Nanobody changes against UPF0235 protein COA65_09540

Target, UPF0235 protein COA65_09540 from Alphaproteobacteria: MAKGHPFSERAGVTGVTYVAVHVTPKASRTRIEGLRTDAKGETALKIAVTAAPDQGKANAAMCRLLAREWGLAKRQITIVQGAKARRKLLRLSDNRNALAQRLEAWLKTHHG

Starting nanobody, numbered sequentially rather than by an antibody scheme: EVQLVESGGGLVQAGGSLRLSCVASGITHGLTNVAWYRQPPGNERDWVATIFFAILKYADSVKGRFTVSRDNAKNTLYLQMNSLEPEDTATYYCWDQIEKIWGQGTLVTVSS

All structures and binding changes here are computed predictions, not laboratory measurements.

1. Consider Asn33→Tyr in the binder's CDR1, where the asparagine only grazes target Tyr18. Relative to the starting design, predicted affinity is lowered, so the start remains the incumbent, the best design so far. The mutant has no reliable pose, leaving no contacts to explain the loss.

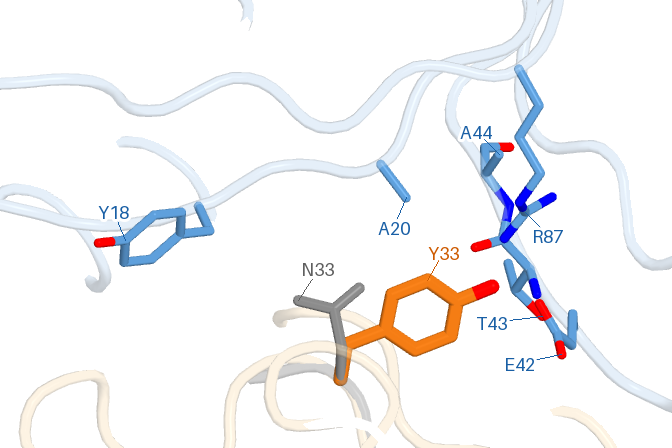
Asn33→Tyr laid onto the earlier pose, with the old side chain gray, the new one orange, and target residues including Tyr18, Ala20 and Thr43 blue. The close-ups each come from a single predicted structure, whose polar contacts are dashed; the text goes by what most predictions agree on, which may be fewer bonds.

2. Consider Ile27→Gly + Phe52→Ile + Ala54→Asn + Ile98→Val. Ile27 has no steady partner, Phe52 rests on target Leu35, Thr43, Ala44 and Leu107, Ala54 on Glu104 and Lys108, and Ile98 on Tyr18. The set tends to worsen predicted binding, and the incumbent stays. No trustworthy pose emerges. Shrinking hydrophobic side chains may cost packing, but no single change can be blamed.

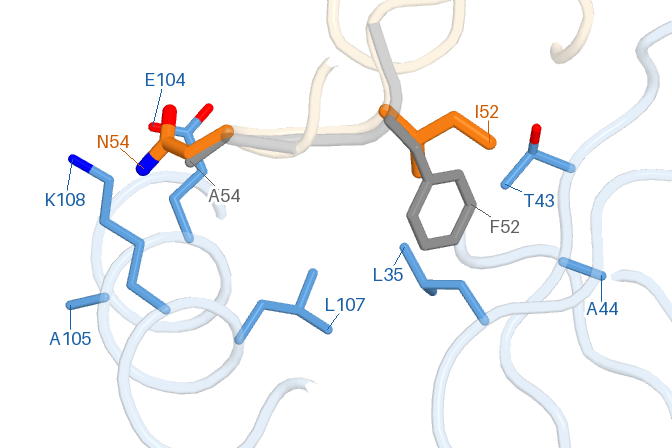
Phe52→Ile and Ala54→Asn laid onto the earlier pose, near target Leu35, Glu104, Leu107 and Lys108.

3. Ala54→Gly removes a CDR2 methyl group that lies against Glu104 and Lys108 on the target's helix. This mutant's affinity is estimated to be far higher than the incumbent's, and it becomes the incumbent. Gly54 only brushes those residues, and binder Tyr37 stops packing against target Lys40. Lighter contact does not itself explain the gain; glycine's small size or backbone freedom may let the loop settle better against the helix.

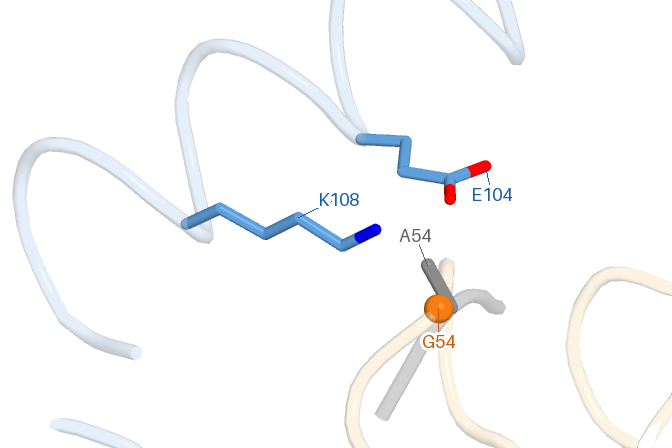
Ala54→Gly beside target Glu104 and Lys108.

4. Thr28→Glu + Gly54→Arg + Ile55→Thr + Ile98→Leu alters all three binding loops. Thr28 meets target Arg10 and Ala11, Gly54 skims Glu104 and Lys108, Ile55 lies against Leu35, Leu107, Lys108 and Gly112, and Ile98 against Tyr18. The combination makes for a far worse predicted binder and is dropped. Its placement is uncertain. Arginine may crowd the helix and threonine may weaken hydrophobic packing, though neither effect is isolated.

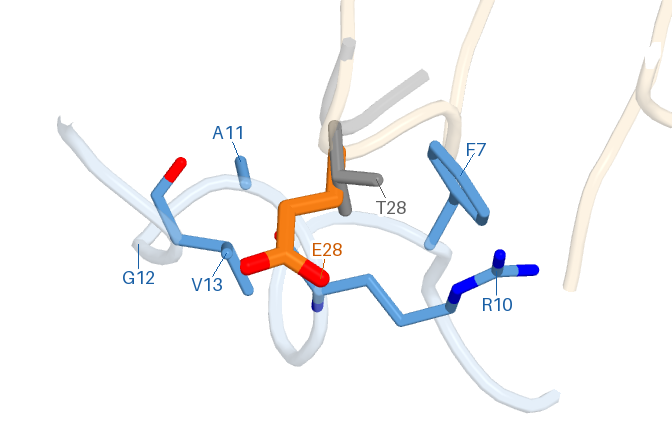
Thr28→Glu laid onto the earlier pose, near target Phe7, Arg10 and Ala11.

5. Consider Thr28→Pro + His29→Gln + Asn33→Asp + Gly54→Arg. Thr28 contacts target Arg10 and Ala11, His29 leans on Tyr18, Asn33 hydrogen-bonds to the Thr43 backbone, and Gly54 grazes the helix. Relative to the incumbent, predicted affinity is sharply lowered, and nothing is kept. There is no dependable pose. Arg54 is shared with mutant 4, which makes it a suspect, but the CDR1 changes could matter as much.

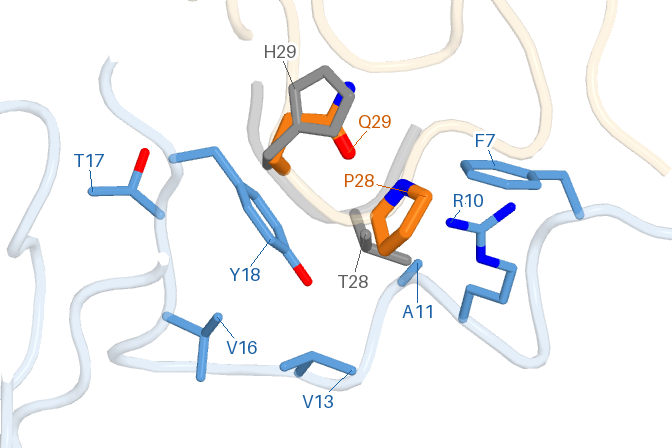
Thr28→Pro and His29→Gln laid onto the earlier pose, near target Arg10, Ala11 and Tyr18.

6. Consider His29→Tyr + Lys100→Arg, where the histidine rests on target Tyr18 and the CDR3 lysine scarcely reaches target Glu42. The pair tends to improve predicted binding, and both changes enter the incumbent. Tyr29 keeps the Tyr18 contact, Arg100 forms a salt bridge with Glu42, and binder Trp95 now also lies against that glutamate. A larger ring may suit Tyr18, and arginine's broad guanidinium group may engage the carboxylate more readily, but their contributions cannot be separated.

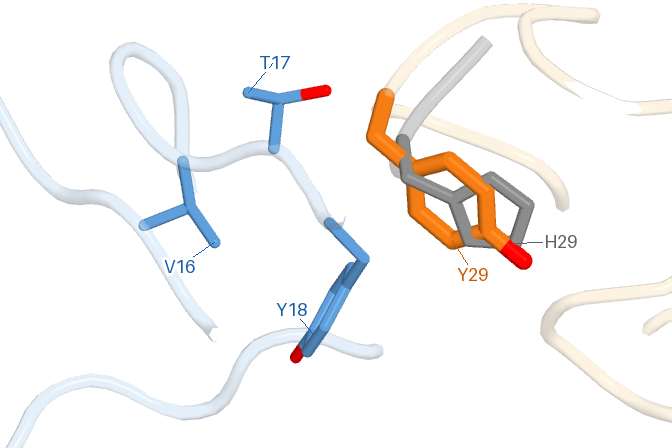
His29→Tyr beside target Val16, Thr17 and Tyr18.

7. Thr32→Pro + Phe52→Leu replaces a threonine in light contact with target Thr17, Tyr18 and Ala100, and a ring seated among target Leu35, Thr43, Ala44, Leu45 and Leu107. Affinity is estimated to be far lower than that of the incumbent, which stays. The mutant cannot be placed with confidence. Leucine may fill the ring's site poorly, or proline may distort CDR1.

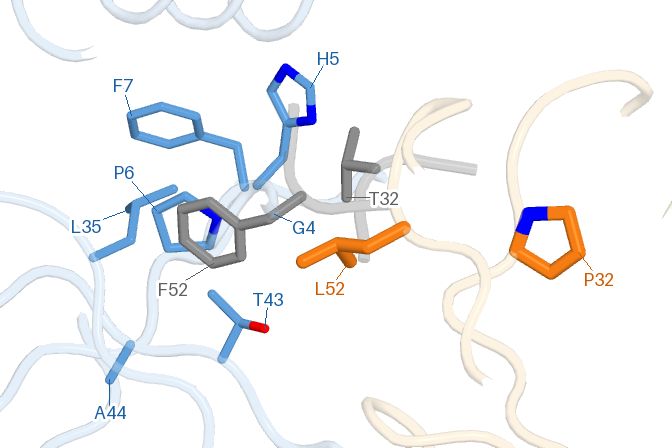
Phe52→Leu and Thr32→Pro, with target residues including Phe7, Leu35, Thr43 and Ala44.

8. Asn33→Tyr returns in a background where the asparagine hydrogen-bonds to the backbone of target Thr43. It makes for an essentially unchanged binder in the prediction and is not kept. Tyr33 preserves that bond and adds packing against target Ala20 and Thr43, while binder Lys57 reaches target Thr37. However, binder Trp95 and Gln97 lose contact with target Glu42, and Gln97 loses its own bond to Thr43. Gains and losses plausibly cancel.

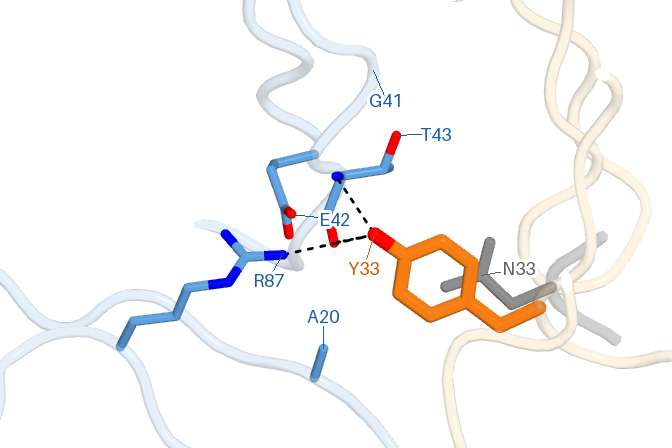
Asn33→Tyr beside target Ala20, Glu42 and Thr43.

9. Consider Thr32→Leu, at a CDR1 position that only skims target Thr17, Tyr18 and Ala100. Relative to the incumbent, modelled affinity is lowered, so threonine stays. Leu32 packs against Ala100, but binder Tyr29 leaves target Tyr18 for Arg10, which also forms a salt bridge with binder Glu99. The bulkier residue seems to rearrange the loop, trading an aromatic pairing for less useful contacts.

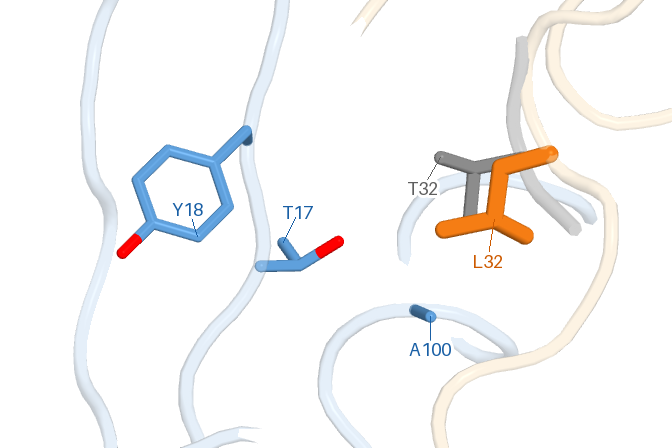
Thr32→Leu beside target Thr17, Tyr18 and Ala100.

10. Consider Thr28→Ser + Tyr29→Leu + Asn33→Ser + Gln97→Arg. Thr28 hydrogen-bonds to the target backbone at Glu9, as Asn33 and Gln97 do at Thr43; Gln97 also touches target Glu42, and Tyr29 meets Tyr18. The set tends to worsen predicted binding greatly and is discarded. With no credible pose, loss of the ring and disruption of the backbone bonds are only possible causes.

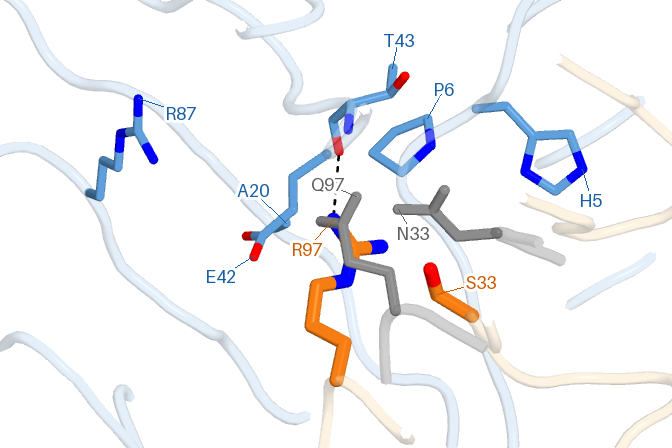
Gln97→Arg and Asn33→Ser, with target residues including Ala20, Glu42 and Thr43.

11. Phe53→Ile + Ile98→Val trims two hydrophobic residues. Phe53 covers target Val19 and the helix residues Ala100, Leu103, Glu104 and Leu107, while Ile98 spans target Tyr18 and Leu89. Affinity is estimated to be far below the incumbent's, and neither change is kept. Ile53 no longer reaches Ala100, nor Val98 Leu89. Binder Phe52 gains target Val19, but binder Asn33 loses its bond to Thr43, Arg70 its salt bridge to Glu104, and Gln97 its contact with Glu42. The smaller side chains probably underfill their sites and loosen the surrounding polar contacts.

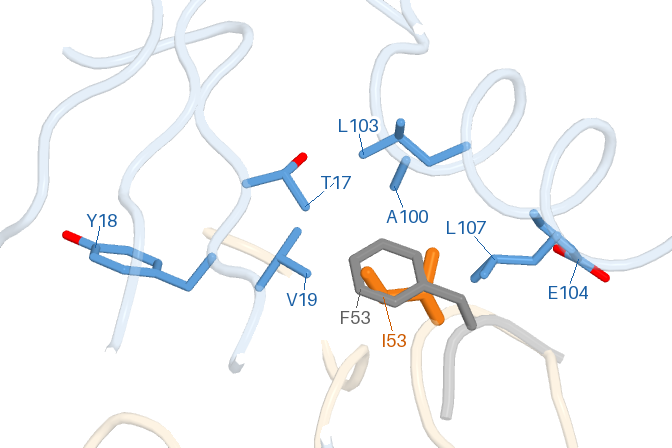
Phe53→Ile among target Val19, Ala100, Leu103, Glu104 and Leu107.

12. Gln97→Gly removes the side chain from a CDR3 residue that touches target Glu42 and hydrogen-bonds to the Thr43 backbone. It makes for a worse predicted binder, and the incumbent holds. The nanobody adopts a different pose, with a backbone-to-backbone hydrogen bond between Gly97 and target Glu9. In this background, glutamine appears to help anchor the original orientation.

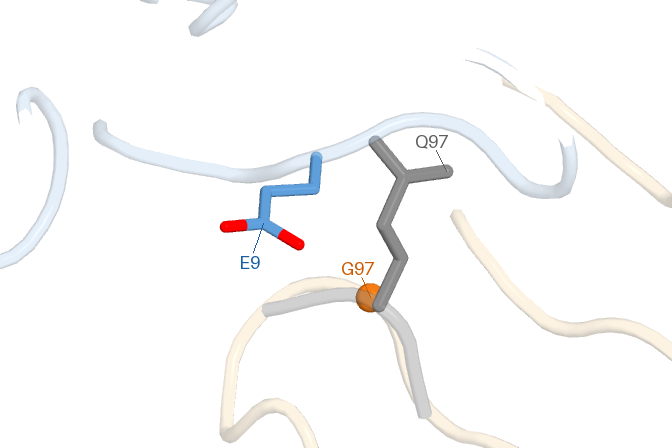
Gln97→Gly near target Glu9, with the old binder laid onto the new pose.

13. Consider Asn33→Tyr + Val34→Leu + Gln97→Gly + Glu99→Ala. Asn33 and Gln97 both bond to the backbone of target Thr43, Gln97 also meets Glu42, and Val34 and Glu99 have no steady target partners. Relative to the incumbent, predicted affinity is raised, and all four changes are carried forward. Tyr33 keeps the backbone bond and lies against target Ala20 and Thr43, while Leu34, Gly97 and Ala99 make no lasting target contact. Binder Tyr29 gains packing and a backbone hydrogen bond with target Thr17, although Trp95 loses Glu42. Neither Tyr33 nor Gly97 helps alone, and Tyr33 costs Gln97 its contacts in mutant 8, so glycine may make room for a tyrosine that takes over the anchoring. Leu34 and Ala99 could also contribute indirectly.

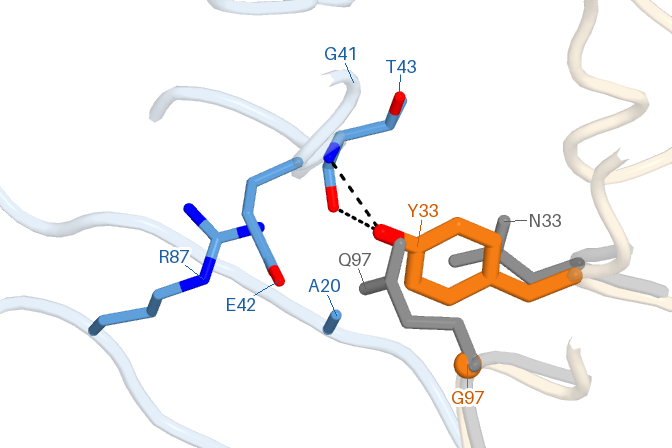
Asn33→Tyr and Gln97→Gly beside target Ala20, Glu42 and Thr43.

14. Consider Tyr29→His + Tyr33→Asn, which restores two starting residues. Tyr29 engages target Thr17 and Tyr18, and Tyr33 engages Ala20 and Thr43. The reversal tends to worsen predicted binding severely, so both tyrosines remain. No reliable pose is found. With Gln97 gone, asparagine may be too little to hold the Thr43 strand, though the change at position 29 may share the blame.

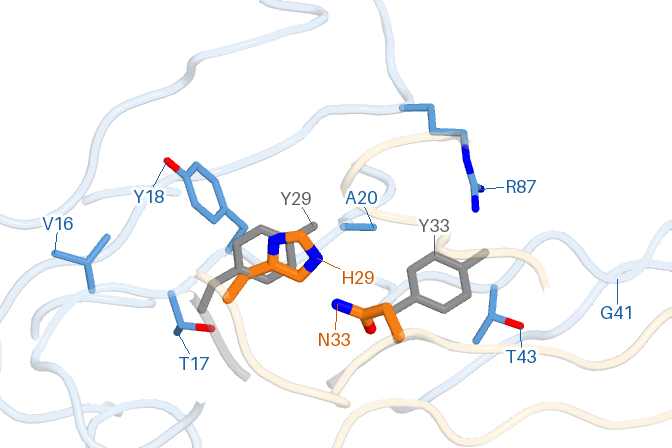
Tyr29→His and Tyr33→Asn laid onto the earlier pose, near target Thr17, Tyr18, Ala20 and Thr43.

15. Thr50→Lys + Phe52→Asp puts charges into CDR2, where Thr50 brushes target Gly41 and Thr43, and Phe52 sits on Leu35, Thr43, Ala44 and Leu107. Affinity is estimated to be far lower than that of the incumbent, which is retained. The pose is unresolved. Burying a carboxylate on a largely nonpolar patch is probably costly, and the long lysine may also fit poorly.

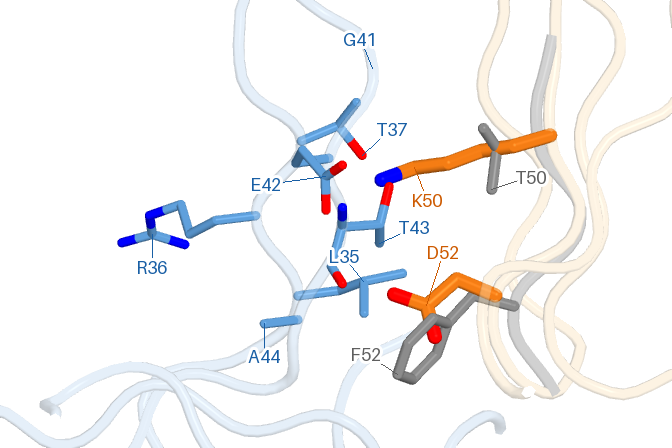
Phe52→Asp and Thr50→Lys laid onto the earlier pose, near target Leu35, Gly41, Thr43 and Ala44.

16. Tyr29→Asp + Tyr33→Val + Phe52→Met + Arg100→Lys replaces the rings facing target Tyr18, Ala20 and Leu35, respectively, along with the arginine paired with target Glu42. This makes for a far worse predicted binder, and the incumbent stands. The mutant has no convincing placement. Losing so much aromatic packing is a likely cause, although the individual costs are unknown.

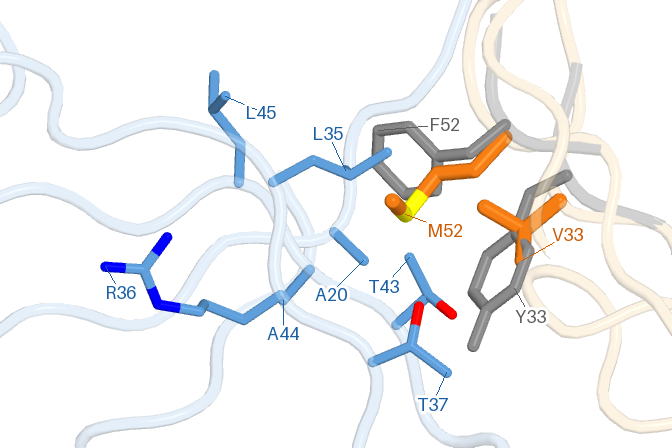
Phe52→Met and Tyr33→Val laid onto the earlier pose, near target Ala20, Leu35, Thr43 and Ala44.

The best design is mutant 13, which is predicted to bind far better than the start. It carries His29→Tyr + Asn33→Tyr + Val34→Leu + Ala54→Gly + Gln97→Gly + Glu99→Ala + Lys100→Arg.

Final sequence: EVQLVESGGGLVQAGGSLRLSCVASGITYGLTYLAWYRQPPGNERDWVATIFFGILKYADSVKGRFTVSRDNAKNTLYLQMNSLEPEDTATYYCWDGIARIWGQGTLVTVSS

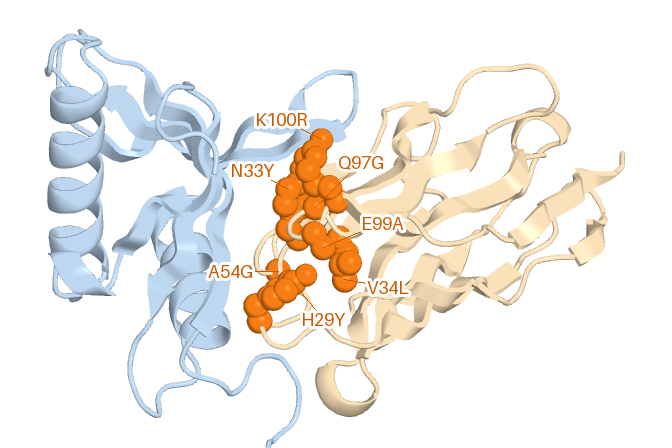
The whole final complex, with the target pale blue, the binder pale orange, and side chains that differ from the start as orange spheres.

Against this target, the predictions favor large hydrophobic side chains in CDR2: Phe52 on target Leu35, Thr43, Ala44 and Leu107, Phe53 between Val19 and the helix, and Ile55 on Leu35, Leu107 and Lys108. Beside them they favor glycine at binder position 54, the only change that gives a gain by itself. Along the target's strands they favor binder Tyr29 on Thr17 and Tyr18, Ile98 on Tyr18 and Leu89, and Tyr33 on Ala20 and Thr43, the last when accompanied by Gly97, Leu34 and Ala99. Binder Arg70 and Arg100 pair with target Glu104 and Glu42, while framework Tyr37 and Trp47 hold the region around target Lys40.

The predictions disfavor leucine at binder position 32 and the removal of Gln97 on its own. Every mutant that replaces Phe52 or Phe53, or puts asparagine or arginine at position 54, is also predicted to bind worse, though always in company with other changes.